The starting design was an antibody Fv directed at a DUF4219 domain-containing protein from Peronospora matthiolae. All structures and binding outcomes described here came from computational prediction, not measurement.

Target: MSPKNDSGFKVEPFDGSNYGLWSYKMKMYLMSKGLWGAIAGDETTSAAKEQQAHAAIVLNLRDSQLMHVIDSATAREAWGRLARFHHSHDMANRLC

Starting design: VH: QVQLVQSGAEVKKPGSSVKVSCKSSGGSISKRAFSWVRQAPGQGLDWMGGIDLVYDTIAYAQKFQGRVTISADIFSNTAYMELNSLTSEDTAVYFCARGRLNNTAAGMDVWGQGTTVTVSS VL: QSALTQPPAVSGTPGQRVTISCSGSDSNIGDMYVNWYQQFPGTAPKLLIYSNNKRPSVVPDRFSGSKSGTSASLAISGLQSEDEAEYYCAAWDIYLQDAVFGGGTQLTVL

Residues are numbered sequentially along each chain. In the light chain, CDR-L1 lay along target residues Ile39 to Asp42, with Asp31 salt-bridged to the target's Lys27, and CDR-L3 covered the helical stretch from target Arg76 to His87. Heavy-chain Tyr55 rested on target Glu50 and Thr74, while CDR-H3 and light-chain Tyr50 met target Glu43.

## Mutant 1

The variant with heavy-chain N103K and light-chain M32F was expected to bind far less avidly than the starting design. Asn103 in CDR-H3 had grazed target Gly41, Asp42 and Arg76, and Met32 in CDR-L1 had packed against target Ile39 and Ala40. The mutant could not be placed reliably, leaving the cause unknown.

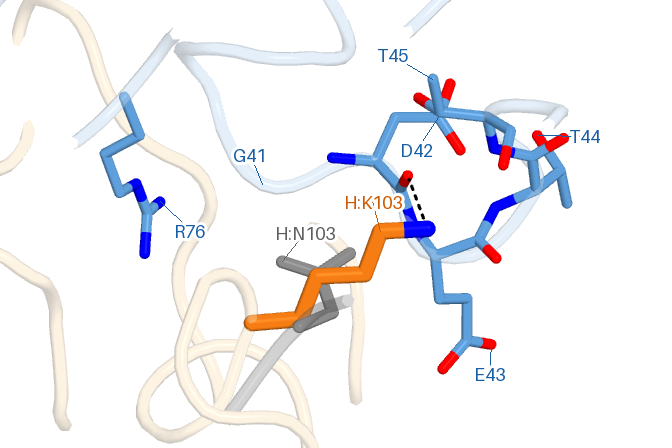
Heavy-chain N103K near target Gly41, Asp42 and Arg76, with the old side chain gray, the new one orange and target residues blue. Dashes in these pictures mark polar contacts in a single prediction; the discussion ignores those that don't recur across predictions.

## Mutant 2

All told, light-chain M32L with Y33S was predicted to bind more weakly. Leu32 preserved methionine's contacts. Ser33 hydrogen-bonded to target Asp42 but gave up tyrosine's backbone bond to Ala40 and its packing across the target's Ala40–Asp42 stretch, probably a poor exchange.

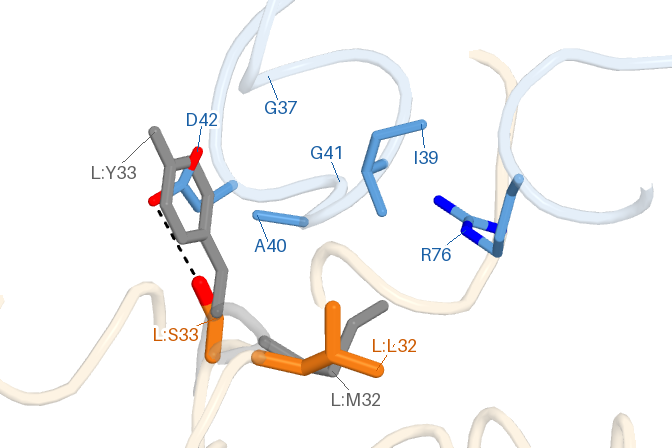
Light-chain M32L and Y33S beside target Ile39 to Asp42.

## Mutant 3

With heavy-chain A106V and light-chain Y50V, predicted binding appeared enhanced. Framework Val50 still packed on target Glu43, whereas Val106 in CDR-H3 lacked alanine's steady contact with it. These contacts did not explain the gain. Both mutations were carried forward.

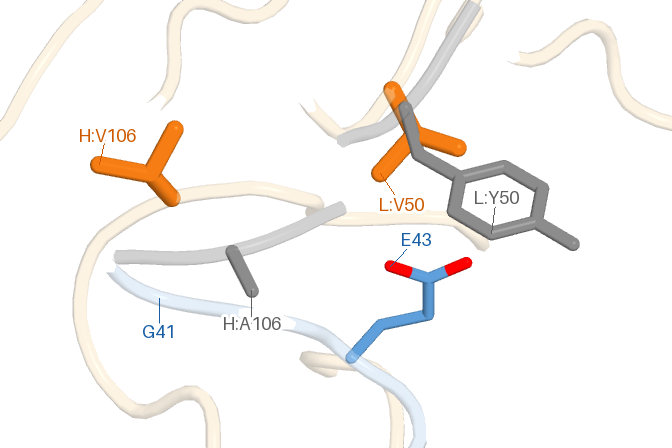
Heavy-chain A106V and light-chain Y50V near target Gly41 and Glu43.

## Mutant 4

For heavy-chain G99D with light-chain W92L, modelled binding went down relative to the best design so far. Neither residue at CDR-H3 position 99 held a target contact. Leu92 in CDR-L3 still met target Arg76, but perhaps covered it less well than tryptophan's broad ring.

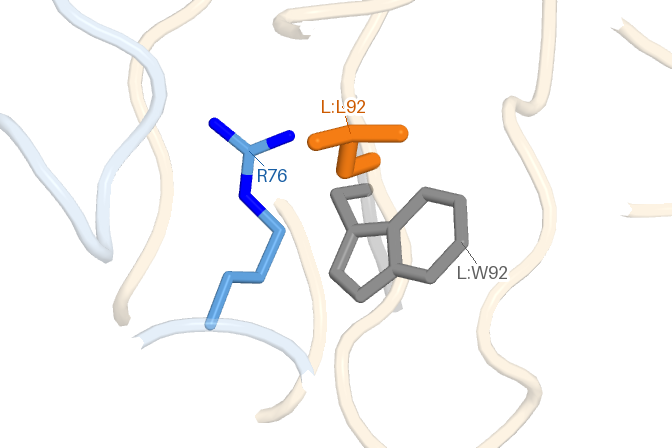
Light-chain W92L beside target Arg76.

## Mutant 5

Heavy-chain L101G with light-chain Q97D was computed to bind tighter than the best design so far. CDR-H3 position 101 only brushed the target before and after. Asp97 in CDR-L3 kept glutamine's packing on target Arg84 and added a salt bridge, while heavy-chain Arg100 formed another with target Glu43. This charge pairing may have helped, and both mutations were retained.

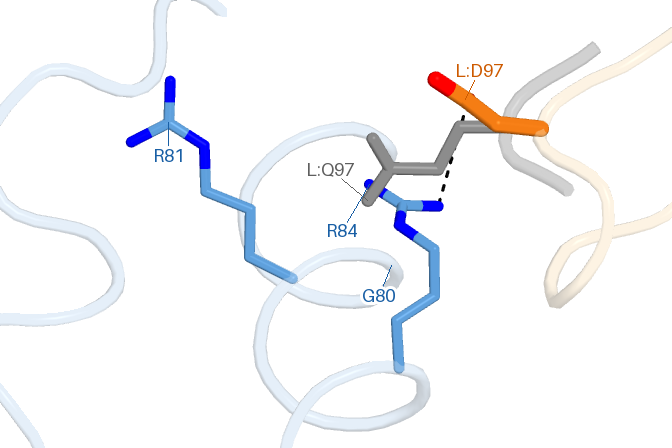
Light-chain Q97D near target Gly80, Arg81 and Arg84.

## Mutant 6

The variant with heavy-chain T104G and A105T and light-chain D98E was predicted to bind more avidly than the best design so far. Gly104 lost a faint contact with target Arg76, but Thr105 hydrogen-bonded to that arginine, as alanine's side chain could not. Heavy-chain Asn102 also gained a backbone bond and packing there, suggesting a better-seated CDR-H3. Light-chain position 98 stayed off the interface. All three mutations were kept.

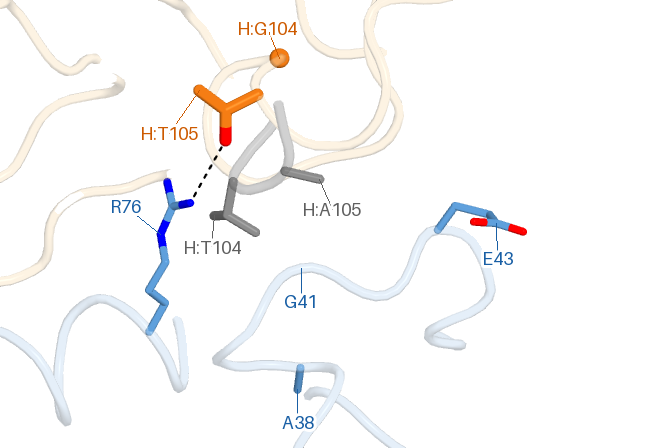
Heavy-chain T104G and A105T near target Ala38, Gly41, Glu43 and Arg76.

## Mutant 7

Overall, heavy-chain N102H and N103D with light-chain I94Y were predicted to weaken binding greatly. His102 left target Arg76 for Thr45, and heavy-chain Val106 lost the packing it had by then acquired on target Gly41 and Glu43. Asp103's new salt bridge to Arg76 apparently could not compensate. Tyr94 in CDR-L3 retained isoleucine's contacts.

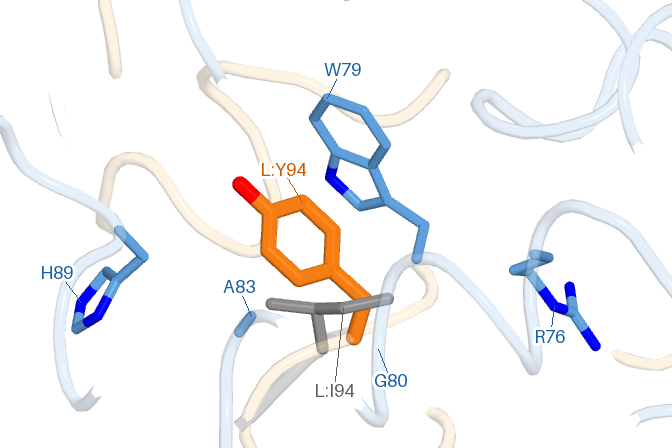
Light-chain I94Y against target Trp79, Gly80 and Ala83.

## Mutant 8

In the presence of light-chain Y33R and V50Y, predicted binding appeared diminished. Arg33 kept the backbone bond to target Ala40 and salt-bridged to Asp42, while the restored Tyr50 packed on target Glu43. However, heavy-chain Asn102 and Val106 lost their contacts with target Arg76 and Glu43, respectively, hinting that CDR-H3 had been disturbed.

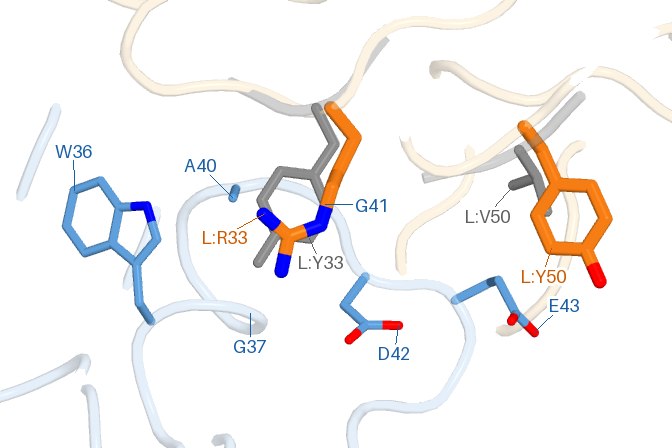
Light-chain Y33R and V50Y near target Ala40 to Glu43.

## Mutant 9

For light-chain Y33R with Y95T, modelled binding went down. Arg33 again paired with target Asp42, but Thr95 in CDR-L3 only skimmed target Arg84 and His87, where tyrosine had packed. Losing that ring may have outweighed the salt bridge.

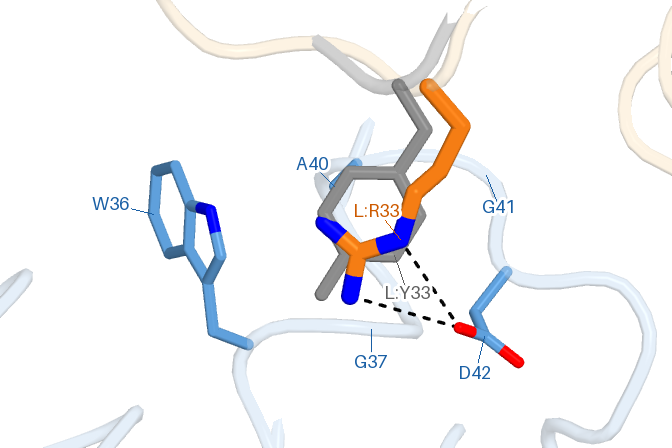
Light-chain Y33R beside target Ala40, Gly41 and Asp42.

## Mutant 10

Heavy-chain V106G with light-chain Y33W was computed to bind more weakly than the best design so far. Lacking a side chain, Gly106 hardly reached target Gly41 and Glu43. Trp33 kept the backbone bond to target Ala40 but exchanged Gly41 for Gly37. Both mutations may thus have loosened the fit around Gly41.

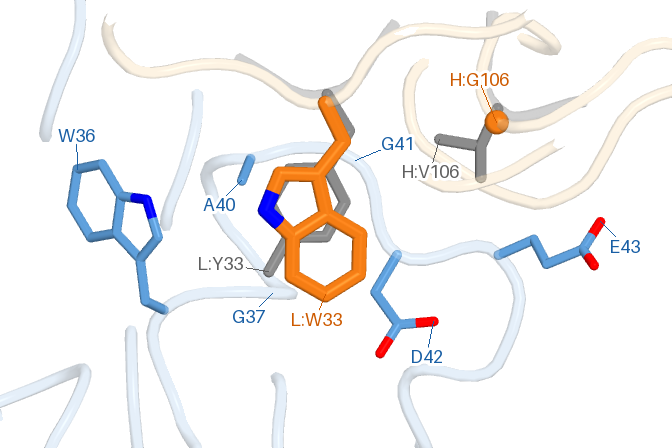
Heavy-chain V106G and light-chain Y33W near target Gly37 and Ala40 to Glu43.

## Mutant 11

The light-chain G30P and S51A variant was expected to bind far less avidly than the best design so far. Ser51 in CDR-L2 had hydrogen-bonded to the backbone of target Gly41 and Glu43, and alanine, lacking the hydroxyl, made no lasting contact. Pro30 grazed target Lys27 as glycine had, although its rigidity could have strained CDR-L1.

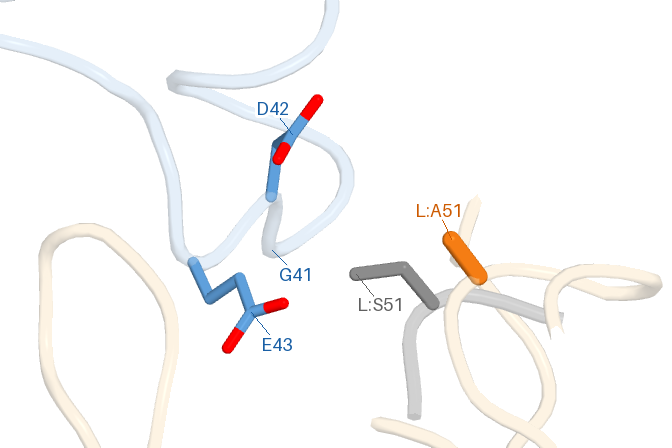
Light-chain S51A beside target Gly41, Asp42 and Glu43.

## Mutant 12

All told, heavy-chain Y55D with R100Y was predicted to bind more weakly. Asp55 in CDR-H2 lost tyrosine's packing on target Glu50 and only brushed Thr74, plausibly being too short and, beside a glutamate, poorly matched in charge. Tyr100 replaced arginine's hydrogen bond to the backbone of target Glu43 with packing alone.

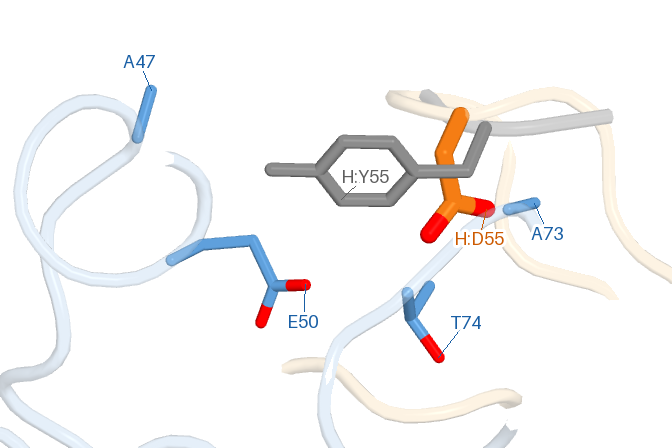
Heavy-chain Y55D near target Glu50 and Thr74.

## Mutant 13

With light-chain Y33V and S51E, predicted binding appeared sharply diminished. Val33 no longer reached target Asp42. Glu51 kept a bond to the backbone of target Glu43 but lost the one to Gly41 and brought a negative charge close to Asp42, probably causing repulsion.

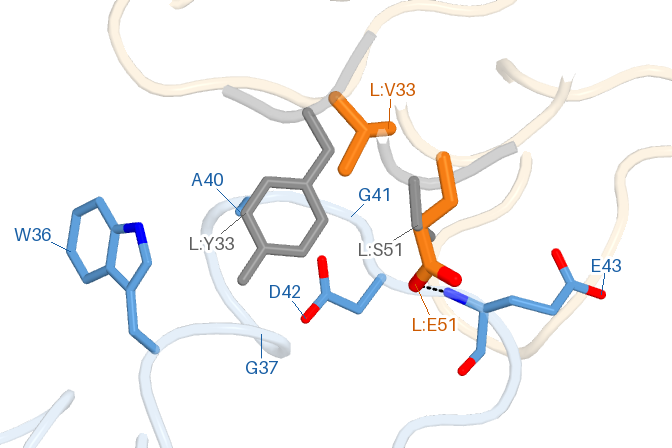
Light-chain Y33V and S51E beside target Ala40 to Glu43.

## Mutant 14

For heavy-chain Y55H and V106L with light-chain Y95S, modelled binding went down. His55 retained target Thr74 but not Glu50, Leu106 lost valine's hold on target Gly41 and Glu43, and Ser95 merely grazed target Arg84. Any of these packing losses could have contributed.

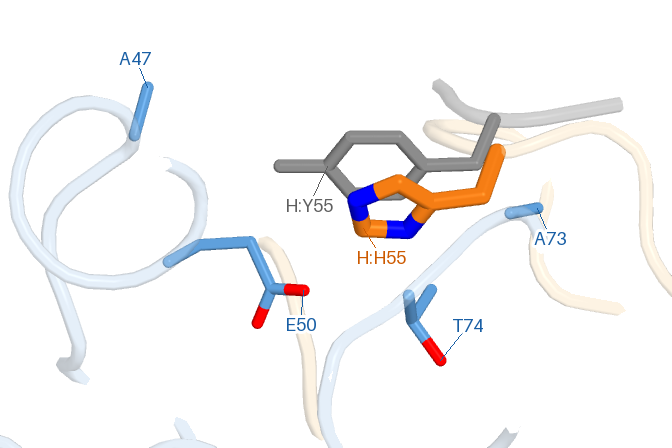
Heavy-chain Y55H near target Glu50 and Thr74.

## Mutant 15

Heavy-chain T57I with light-chain V50D was computed to bind more weakly than the best design so far. Ile57 in CDR-H2 packed on target Ala73, which threonine had only brushed. Asp50, however, lost valine's contact with target Glu43, possibly because the two carboxylates repelled each other.

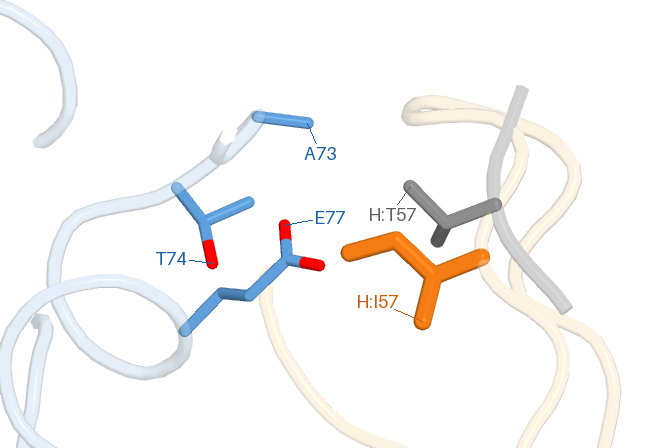
Heavy-chain T57I near target Ala73, Thr74 and Glu77.

## Mutant 16

The variant with heavy-chain N102W and light-chain Y33N and S51H was predicted to bind less avidly than the best design so far. Trp102 packed on target Ala38, Thr74 and Arg76 without asparagine's backbone bond. Asn33 added hydrogen bonds to the target backbone but packed only on Ala40, and His51 traded serine's bonds to that backbone for one to target Asp42. The new contacts seemingly did not repay those lost.

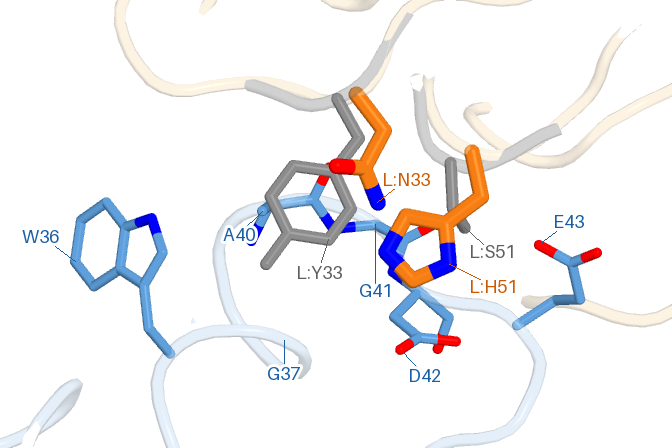
Light-chain Y33N and S51H beside target Ala40 to Glu43.

## Mutant 17

Overall, light-chain W92E with I94V was predicted to bind far more weakly. Glu92 replaced tryptophan's packing on target Arg76 with a salt bridge, while heavy-chain Asn102 and Thr105 lost their hydrogen bonds to that arginine. The shorter Val94 kept target Ala83 and Arg84 but no longer reached Trp79 or Gly80. Both mutations may have loosened the grip on this helix.

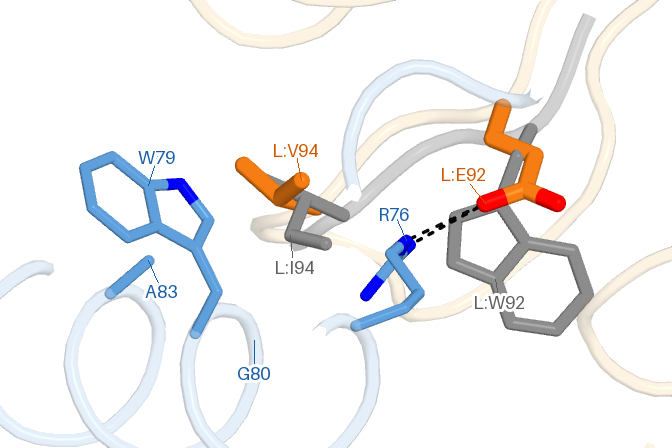
Light-chain W92E and I94V near target Arg76, Trp79, Gly80 and Ala83.

## Final design and target preferences

Mutant 6 was the best overall, with a confidently modelled interface and far better predicted binding than the starting design. It carried heavy-chain L101G, T104G, A105T and A106V, and light-chain Y50V, Q97D and D98E.

Final design: VH: QVQLVQSGAEVKKPGSSVKVSCKSSGGSISKRAFSWVRQAPGQGLDWMGGIDLVYDTIAYAQKFQGRVTISADIFSNTAYMELNSLTSEDTAVYFCARGRGNNGTVGMDVWGQGTTVTVSS VL: QSALTQPPAVSGTPGQRVTISCSGSDSNIGDMYVNWYQQFPGTAPKLLIVSNNKRPSVVPDRFSGSKSGTSASLAISGLQSEDEAEYYCAAWDIYLDEAVFGGGTQLTVL

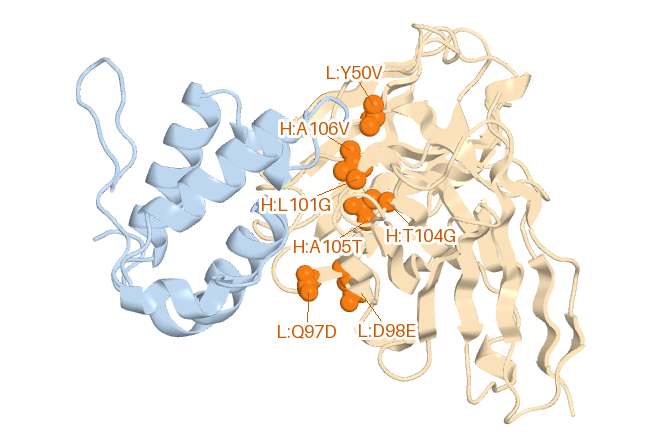
The final complex, with the target pale blue, the binder pale orange and side chains differing from the start as orange spheres.

Because mutations were always tested in combination, individual preferences are inferences. On the target's Arg76–His87 helix, the predictions favored surrounding Arg76 with light-chain Trp92 and hydrogen bonds from heavy-chain Asn102 and Thr105. They also favored light-chain Ile94 against target Trp79, Gly80 and Ala83, an aromatic light-chain Tyr95 over Arg84 and His87, and an acidic light-chain Asp97 paired with Arg84.

Along the target's Ala40–Glu43 stretch, they favored tyrosine at light-chain 33, valines at light-chain 50 and heavy-chain 106, and hydrogen bonds to the target backbone from light-chain Ser51 and heavy-chain Arg100. Heavy-chain Tyr55 on target Glu50 and Thr74, and light-chain Asp31 on target Lys27, held the edges.

The predictions disfavored shrinking the interface aromatics, placing acids beside target Asp42, Glu43 or Glu50, and gaining a salt bridge at the expense of existing packing or hydrogen bonds.